The binder covered a surface of a bacterial acetylxylan esterase made mostly of loops, where exposed backbone and acidic side chains lay near an arginine and a small hydrophobic patch. All structures and binding outcomes described here were computed, and none has been tested by experiment.

Target sequence: MPTRSLSLAWPILLLTVTMSARATCQAAEPVELRLWPGDAPGATGDEPTDVPTITVYQADPATSTGAAIVICPGGGYGALAMDHEGHQVARWLNSIGITGVILKYRLGSSGYRHPVMLTDAQRAIRTVRQEADAWGIDPARVGVLGFSAGGHLASTVGTHFDAGDPDAADPVDRQGSRPDLMILGYPVVALATEYAHGGSKRNLLGEDPPEELVESLSNERMVTPETPPTFLVHTNEDEGVPAENSLLFVLSLREAGVPVEFHLFEGGRHGLGLGNGLPDLGIGPDTAFSAWPGLCQAWLGKHGFLDRK

Starting minibinder: SYLRQFFDSDEELDEFLDLSKNDKKKFLKELAKKKGFTAEQAQRFFEYFYYLVDEEEEKRRRKR

Computed backbone of the complex, before any changes:
């Protein structure tokens, strides 16, 4: 009889064992939750587009910092770029120990106008704080992140906030809405200027909005000393949202004494998200722009978001 | 432009940009189908492609 164990000489099995360690490491299962158990304030129907939600990517308990960031994907207030400006970002935040919370906010394309989108974003921040104990979150380290029009929404939350209503019947509404920091990727900001993104302005405010309403949502004009610390990234080649949106906001933040970090890359078109592209669909990375998450990670560390509890 | 790579010519791109919103959506669905994308891949592609179209439209708007 052969002296060797023929089944034990199946070296393919040993190769699969080394691959198995990688194959079992996957992202935490995200959980999608309605922001309101009943109809959201101002809902005009019960379709998915009338139901704002959050998708929660809880950081691994073994590596969690206890910080959380609400993510506002872009799409001109007319659509939501849920993958490269949502799910990819939440997974990146998890990789650095931060809970990612993707906001599906109501849109102008579904007939909604300001302040509905702001209400949804504020509710997301209040919800994270209300659920902080259950989710292993430090309620004093809840940030907001937004891209493009989602950057307008994030910067609106950062310039239009409250401490919550301690007498509210709904415990969520007792929580404050001020984000502890902001991260803005190629944001729409300056709606009252020539640099405004026309599609976002129309979707948010409708046709021919009153001048004073537009000015109140040109967020570079709404910065105060109480505006949270802010990180911005933009490109000089962005032809969708001119870099002046970021430049004007940075100038206002500096004038108000608000901590700010800003990276203006020379190259890159609008809407790159993390800059990693969609490789499985044949869309490659932008090598220079894709440096920004590492720069942001260092800044988050400076602001205590990487401190483990 | 980066959008140009999805068309055979500048003229074809210009014709696409002049399409109605519904006809643009129809074109993108057919493109995703031709590429053999799953429903999830098609949605991710459509989200990413939106920014390519938006950039061209804002560029054209700002020329005036």
């Amino acid at each position: 009889m052969p002296t060797r164990s023929l089944s034990l000489a199946w070296p393919i099995l040993l190769l699969t064992v080394t691959m198995s360690a990688r194959a079992t490491c996957q992202a935490a299962e995200p959980v999608e939750l309605r922001l309101w158990p009943g109809d959201a304030p101002g809902a005009t129907g019960d379709e998915p587009t009338d139901v704002p939600t959050i998708t929660v990517y809880q950081a691994d308990p073994a590596t969690s910092t206890g910080a959380a960031i609400v993510i506002c994907p872009g799409g001109g207030y007319g659509a939501l770029a849920m993958d490269h400006e949502g799910h990819q970002v939440a997974r990146w935040l998890n990789s650095i120990g931060i809970t990612g919370v993707i906001l599906k906010y109501r849109l102008g394309s579904s007939g909604y106008r300001h302040p509905v989108m702001l209400t949804d974003a504020q509710r997301a921040i209040r919800t994270v704080r209300q659920e902080a104990d259950a989710w292993g979150i430090d309620p004093a380290r809840v940030g907001v992140l937004g891209f493009s029009a989602g950057g307008h929404l994030a910067s609106t939350v950062g310039t239009h906030f409250d401490a919550g209503d301690p007498d509210a019947a709904d415990p969520v509404d007792r929580q404050g809405s001020r984000p502890d920091l902001m991260i803005l990727g190629y944001p729409v900001v300056a709606l009252a200027t020539e640099y405004a993104h026309g599609g976002s302005k129309r979707n948010l405010l409708g046709e021919d909005p009153p001048e004073e309403l537009v000015e109140s949502l040109s967020n570079e004009r709404m910065v105060t000393p109480e505006t949270p610390p802010t990180f911005l990234v933009h490109t000089n080649e962005d032809e969708g949202v001119p870099a002046e949106n970021s430049l004007l906001f940075v100038l206002s933040l500096r004038e108000a004494g608000v901590p700010v970090e800003f990276h203006l890359f020379e190259g890159g078109r609008h809407g790159l998200g993390l800059g990693n592209g969609l490789p499985d669909l044949g869309i490659g990375p932008d090598t220079a722009f894709s440096a920004w998450p590492g720069l942001c990670q260092a800044w988050l560390g400076k602001h205590g978001f990487l401190d483990r509890k | 432009s980066y959008l140009r790579q999805f068309f055979d010519s500048d003229e074809e791109l210009d014709e696409f940009l002049d399409l109605s919103k519904n006809d643009k959506k129809k074109f993108l669905k057919e493109l995703a189908k031709k590429k053999g994308f799953t429903a999830e891949q098609a949605q991710r592609f459509f989200e990413y492609f939106y920014y390519l179209v938006d950039e061209e439209e804002e560029k054209r708007r700002r020329k005036r």

The 64-residue binder met the target mainly through its fourth helix, which ran from target Leu281, past His84 and His270, to Glu239 and Pro242. Each variant was made from, and compared with, the best design so far, called the reference.

The first variant changed binder glutamate 58 to lysine. The glutamate, late in helix 4, had rested against target His197 and Gly240. The variant ranked far lower. No reliable pose emerged, so the idea that this site disfavors a positive charge remained an inference.

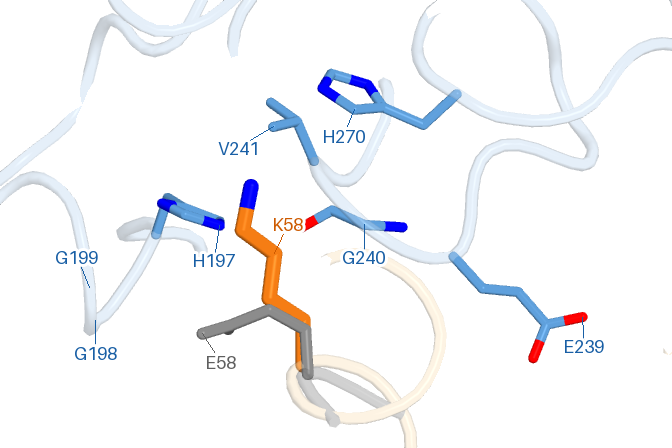
Glutamate 58 (gray) to lysine (orange), laid onto the earlier design's pose, with target residues including His197 and Gly240 in blue. The close-ups each come from a single predicted structure, whose polar contacts are dashed; the text follows the consensus of the predictions, so the two can differ.

Binder glutamine 41, which lay against target Leu281 near the start of helix 4, was mutated to tryptophan. This came out behind in the prediction. Tryptophan still touched Leu281, but binder Phe37 lost its contact with that leucine, suggesting that the large ring crowded its neighbor.

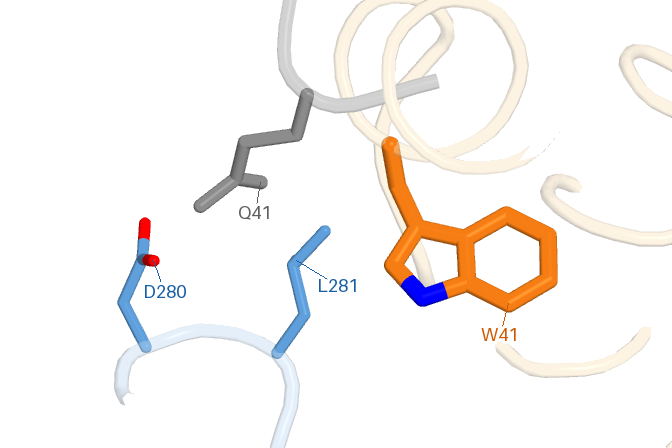
Glutamine 41 to tryptophan, beside target Asp280 and Leu281.

Mutating binder aspartate 54 to glutamate lengthened a helix 4 side chain that had hydrogen-bonded to target His197. The ranking hardly moved. Glutamate found no stable partner, which implied that the bond had contributed little.

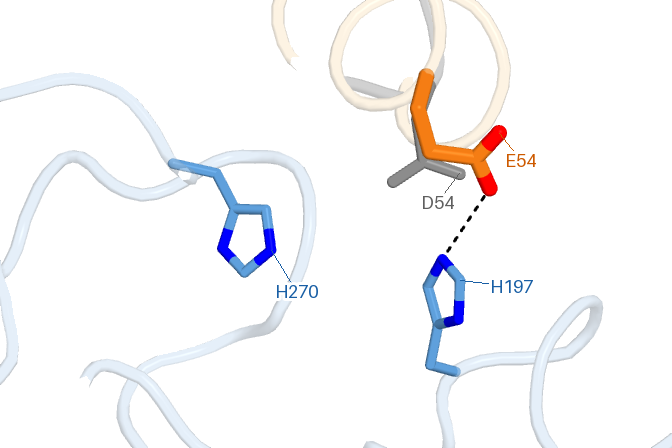
Aspartate 54 to glutamate, near target His197 and His270.

In helix 1, binder tyrosine 2, which leaned on target Arg269, was changed to aspartate. The variant ranked higher and became the reference. Aspartate kept the contact and added a salt bridge to Arg269, so a complementary charge probably suited the arginine better than an aromatic ring.

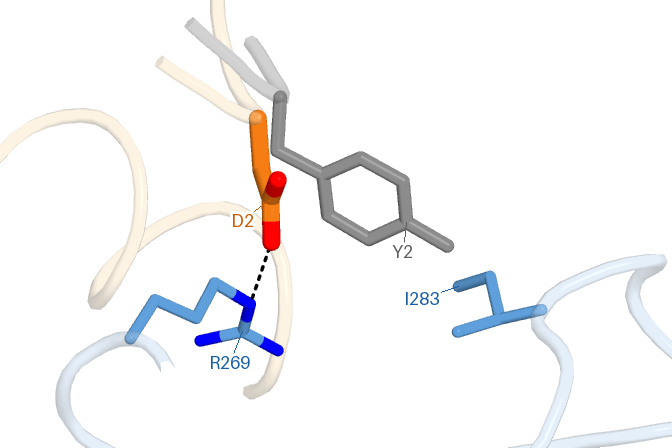
Tyrosine 2 to aspartate, with target Arg269 and Ile283.

Binder glutamate 55 to arginine reversed a charge in helix 4. The glutamate had hydrogen-bonded to the backbone of target Glu239 and His270 while sitting close to the similarly charged Asp238. The prediction placed the variant about level with the reference. Arginine formed a salt bridge with Glu239, a gain perhaps offset by losing the backbone bonds and some packing around target Arg269.

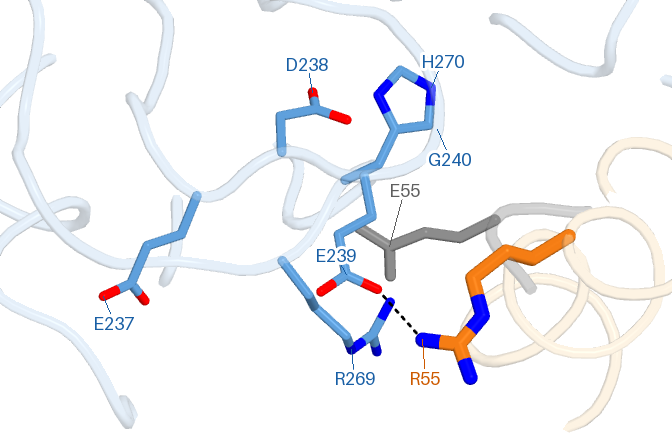
Glutamate 55 to arginine, among target Asp238, Glu239, Arg269 and His270.

Binder glutamate 47, in the same helix, was mutated to lysine. It had touched target Ala81 and Met82 and formed hydrogen bonds with the backbone of Met82 and Asp83. This variant fell far behind and could not be placed on the target with confidence. A carboxylate can accept hydrogen bonds from backbone amides whereas lysine cannot, which may explain the drop.

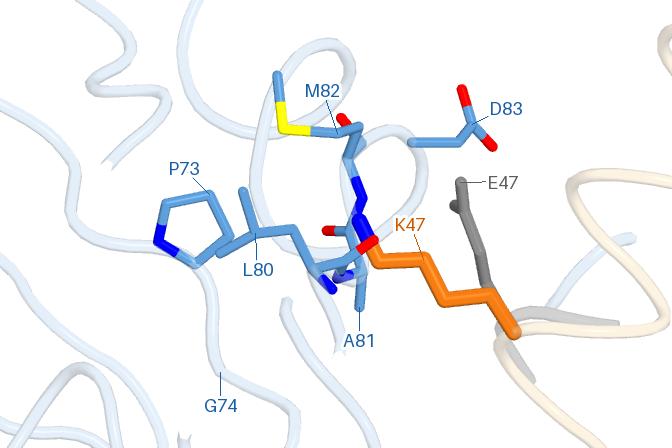
Glutamate 47 to lysine, overlaid on the earlier design's pose beside target Ala81, Met82 and Asp83.

Two helix 4 mutations were then combined, tyrosine 51 to leucine and glutamate 58 to tyrosine. Binder Tyr51 had sat among target Gly74, His84, Ser148, His270 and Gly271, hydrogen-bonding to Glu85 and the Gly75 backbone. In this reference, binder Glu58 also bonded to the backbone of target Gly198 and Gly199. The pair ranked far lower. Its pose was uncertain, and although lost polar contacts were a plausible cause, the effect could not be assigned to either mutation.

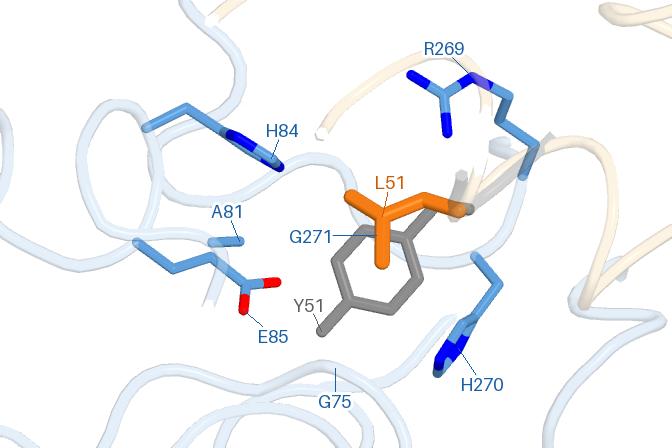
Tyrosine 51 to leucine, superimposed on the earlier design's pose among target Gly75, His84, Glu85 and His270.

Binder glutamate 58 to threonine shortened and neutralized the side chain that reached target His197, Gly198, Gly199 and Gly240. The result was a lower rank. Threonine touched only Gly240, and the salt bridge between binder Lys59 and target Glu239 also disappeared. Bonding to the glycine backbone probably called for the reach and charge of glutamate.

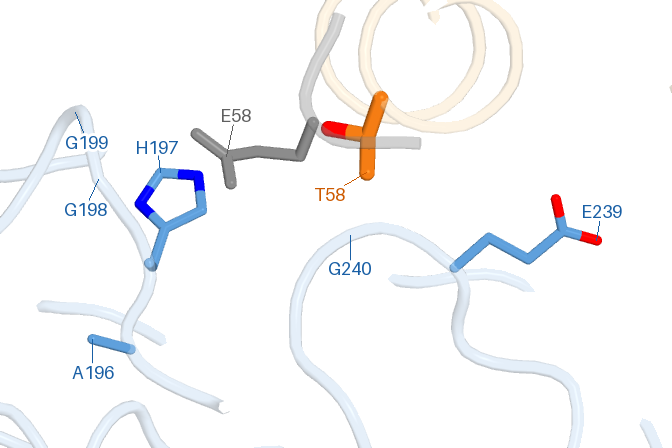
Glutamate 58 to threonine, with target His197, Gly198, Gly199 and Gly240.

Another variant paired glutamate 55 to histidine with arginine 62 to serine. Binder Glu55 had bonded to the backbone of target Glu239 and His270. Binder Arg62, near the end of helix 4, had bonded to the backbone of Glu239 and Gly240 and touched Pro242. The variant came out neither ahead nor behind. Histidine retained the Glu239 backbone bond, while serine made no lasting contact. Arg62 therefore seemed dispensable, although compensation by the other mutation could not be excluded.

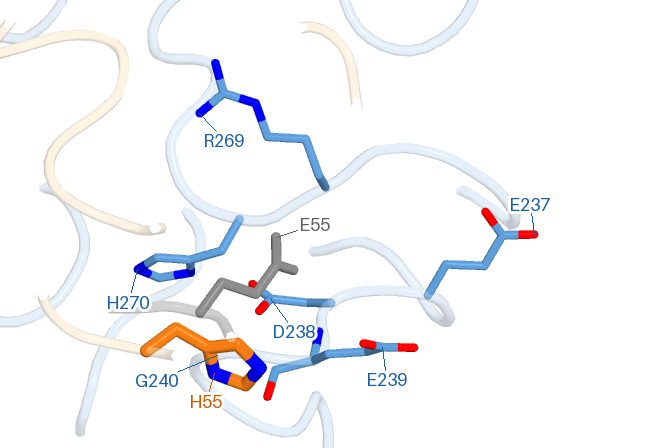
Glutamate 55 to histidine, near target Asp238, Glu239, Gly240 and His270.

Binder phenylalanine 6, a helix 1 residue with no consistent target contact, was mutated to tyrosine. This came out ahead in the prediction and was carried forward alongside Asp2. The tyrosine only grazed target Ile283, so the contacts did not explain the gain.

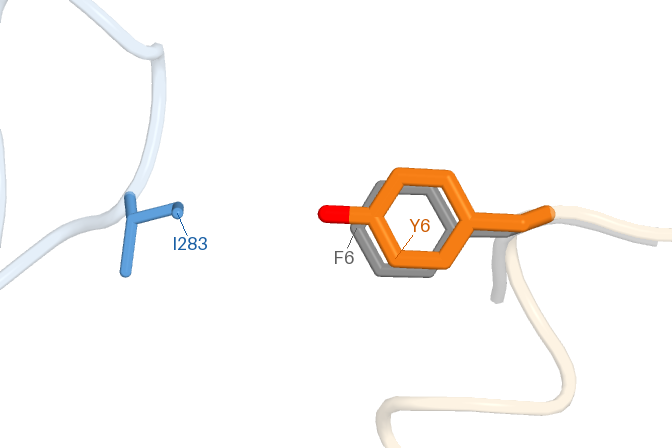
Phenylalanine 6 to tyrosine, next to target Ile283.

In the middle of helix 4, binder tyrosine 50 was changed to arginine. The tyrosine had lain against target Gly75 and hydrogen-bonded to its backbone. The rank stayed much the same. Arginine settled against target Ala79 instead, suggesting that this position could trade one loop contact for another.

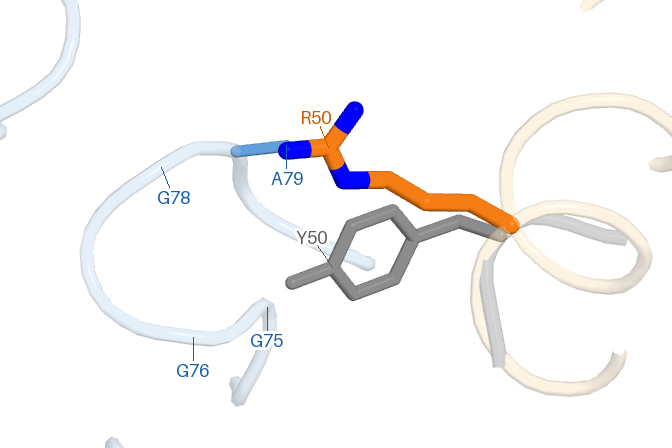
Tyrosine 50 to arginine, beside target Gly75, Gly76 and Ala79.

Binder phenylalanine 45 to tyrosine added a hydroxyl to a helix 4 ring that only brushed target Leu281. The variant ranked far below the reference. Tyrosine contacted target Ile283, while binder Gln41 lost a hydrogen bond to target Asp280 and binder Glu55 lost contact with target Arg269. These modest shifts did not fully account for the drop, though a hydroxyl may have been costly in such nonpolar surroundings.

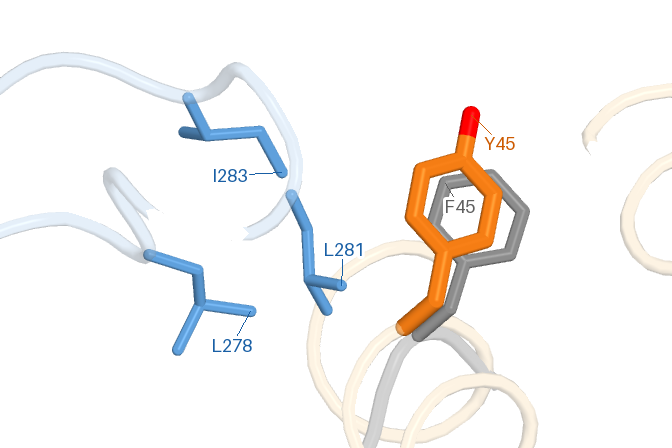
Phenylalanine 45 to tyrosine, with target Leu278, Leu281 and Ile283.

In the loop before helix 4, binder phenylalanine 37, which rested on target Leu281, was mutated to asparagine. The prediction put this variant far behind. Asparagine scarcely reached the leucine, and distant binder residues Glu55 and Glu58 lost bonds to the target backbone. Removing the hydrophobic contact may have loosened the seating of the whole helix.

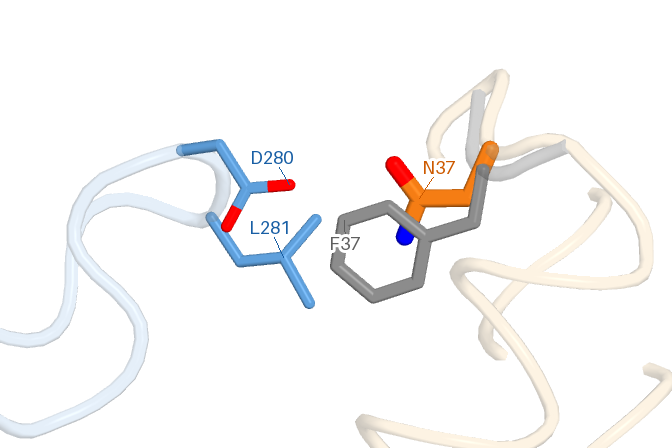
Phenylalanine 37 to asparagine, near target Asp280 and Leu281.

Aspartate 2 to glutamate was tested together with tyrosine 48 to tryptophan. Binder Asp2 had formed a salt bridge with target Arg269, and binder Tyr48, in helix 4, had touched Arg269, Leu278 and Ile283. The combination ranked higher, and both mutations entered the reference. Glutamate preserved the salt bridge, while tryptophan kept the tyrosine's partners and also reached target His84, Leu272 and Gly277. Binder Phe45 now met Ile283 as well. Fuller packing by the larger ring was a likely reason, but neither mutation was tested alone.

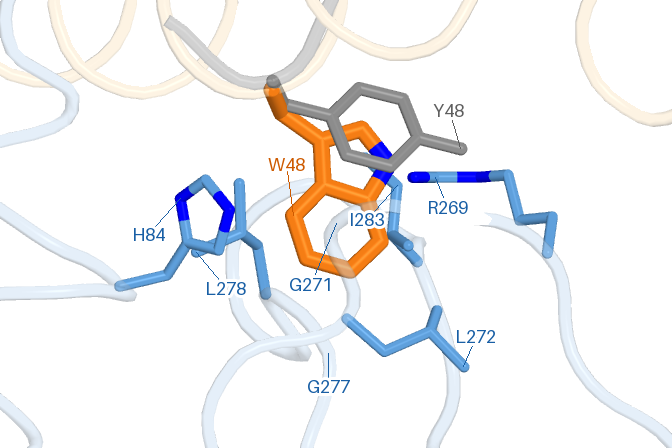
Tyrosine 48 to tryptophan, among target His84, Arg269, Leu272, Gly277, Leu278 and Ile283.

Binder tyrosine 51 to glutamate replaced the ring that lay among target His84, Ser148 and His270 and bonded to Gly75 and Glu85. The variant ranked about the same as the reference. Glutamate hydrogen-bonded to His84 and touched target Gly271, although it sat near the negative charge of Glu85, and binder Tyr50 lost its hold on Gly75. The new bond may have compensated; despite its extensive contacts, the ring appeared replaceable.

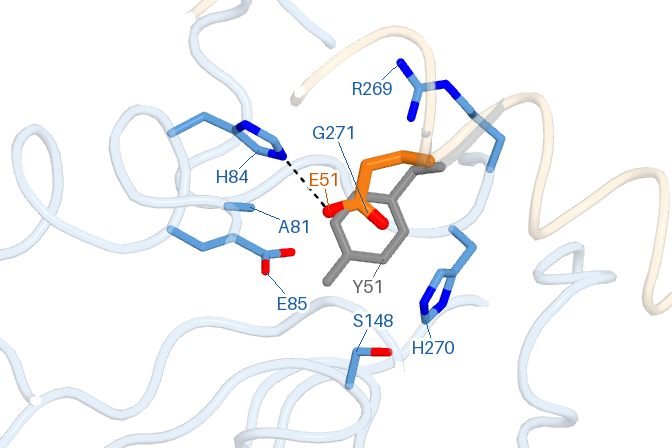
Tyrosine 51 to glutamate, with target His84, Glu85, Ser148 and Gly271.

Glutamine 41 to glycine and arginine 61 to histidine altered opposite ends of helix 4 in one variant. Binder Gln41 had contacted target Leu281, and binder Arg61 had just skimmed target Gly198. Together they came out far behind. Glycine made no stable contact, histidine only brushed target Arg202, and binder Phe37 and Phe45 lost their packing against target Leu281 and Ile283, respectively. Glycine may have destabilized the start of the helix, though its effect was not isolated.

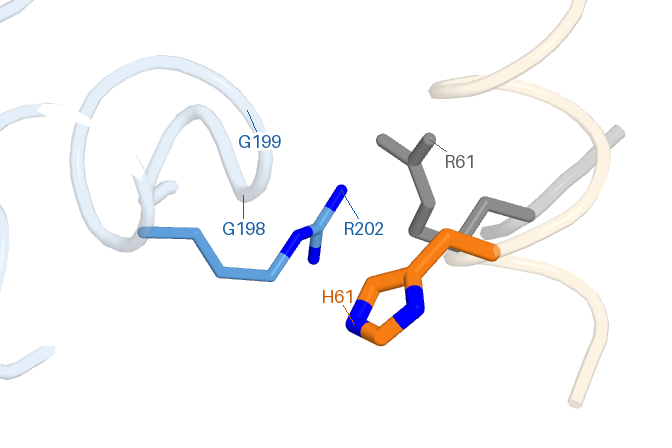
Arginine 61 to histidine, near target Gly198, Gly199 and Arg202.

Binder phenylalanine 37 to tryptophan enlarged the loop residue lying on target Leu281. This left the ranking essentially unchanged, and the reference was retained. Tryptophan made the same contact, consistent with a site that accepted either aromatic ring but not the small, polar asparagine.

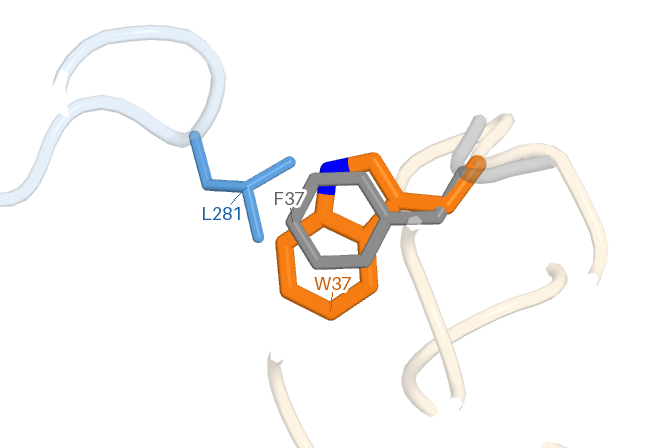
Phenylalanine 37 to tryptophan, beside target Leu281.

The best design overall carried tyrosine 2 to glutamate, phenylalanine 6 to tyrosine and tyrosine 48 to tryptophan. It ranked far higher than the starting design, and its interface was predicted with confidence.

Final minibinder: SELRQYFDSDEELDEFLDLSKNDKKKFLKELAKKKGFTAEQAQRFFEWFYYLVDEEEEKRRRKR

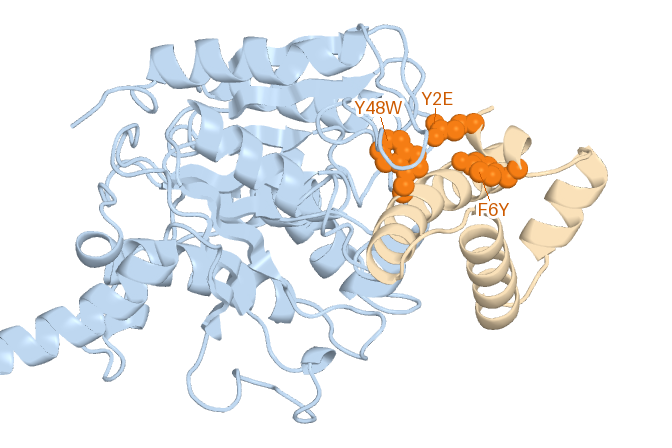
The whole final complex, with the target in pale blue, the binder in pale orange and the side chains that differ from the start as orange spheres.

Taken together, the predictions favored a binder that covered the target's hydrophobic patch at Leu278, Leu281 and Ile283 with aromatic side chains: phenylalanine or tryptophan at position 37, phenylalanine at 45 and tryptophan at 48, the last supported only in combination with Glu2. They also favored an acidic residue at position 2 facing target Arg269, and glutamates at 47 and 58 reaching the target backbone around Met82 and Gly198. Tyrosine was preferred to phenylalanine at position 6, for reasons the contacts left open. Binder positions 50, 51, 54, 55 and 62 each tolerated a substitution without gain, so a residue's contacts alone were a poor guide to its importance.

The predictions argued against lysine at binder position 47 or 58, threonine at 58, asparagine at 37, an added hydroxyl at 45 and tryptophan in place of glutamine at 41. Leu51 with Tyr58, and Gly41 with His61, were strongly disfavored as pairs.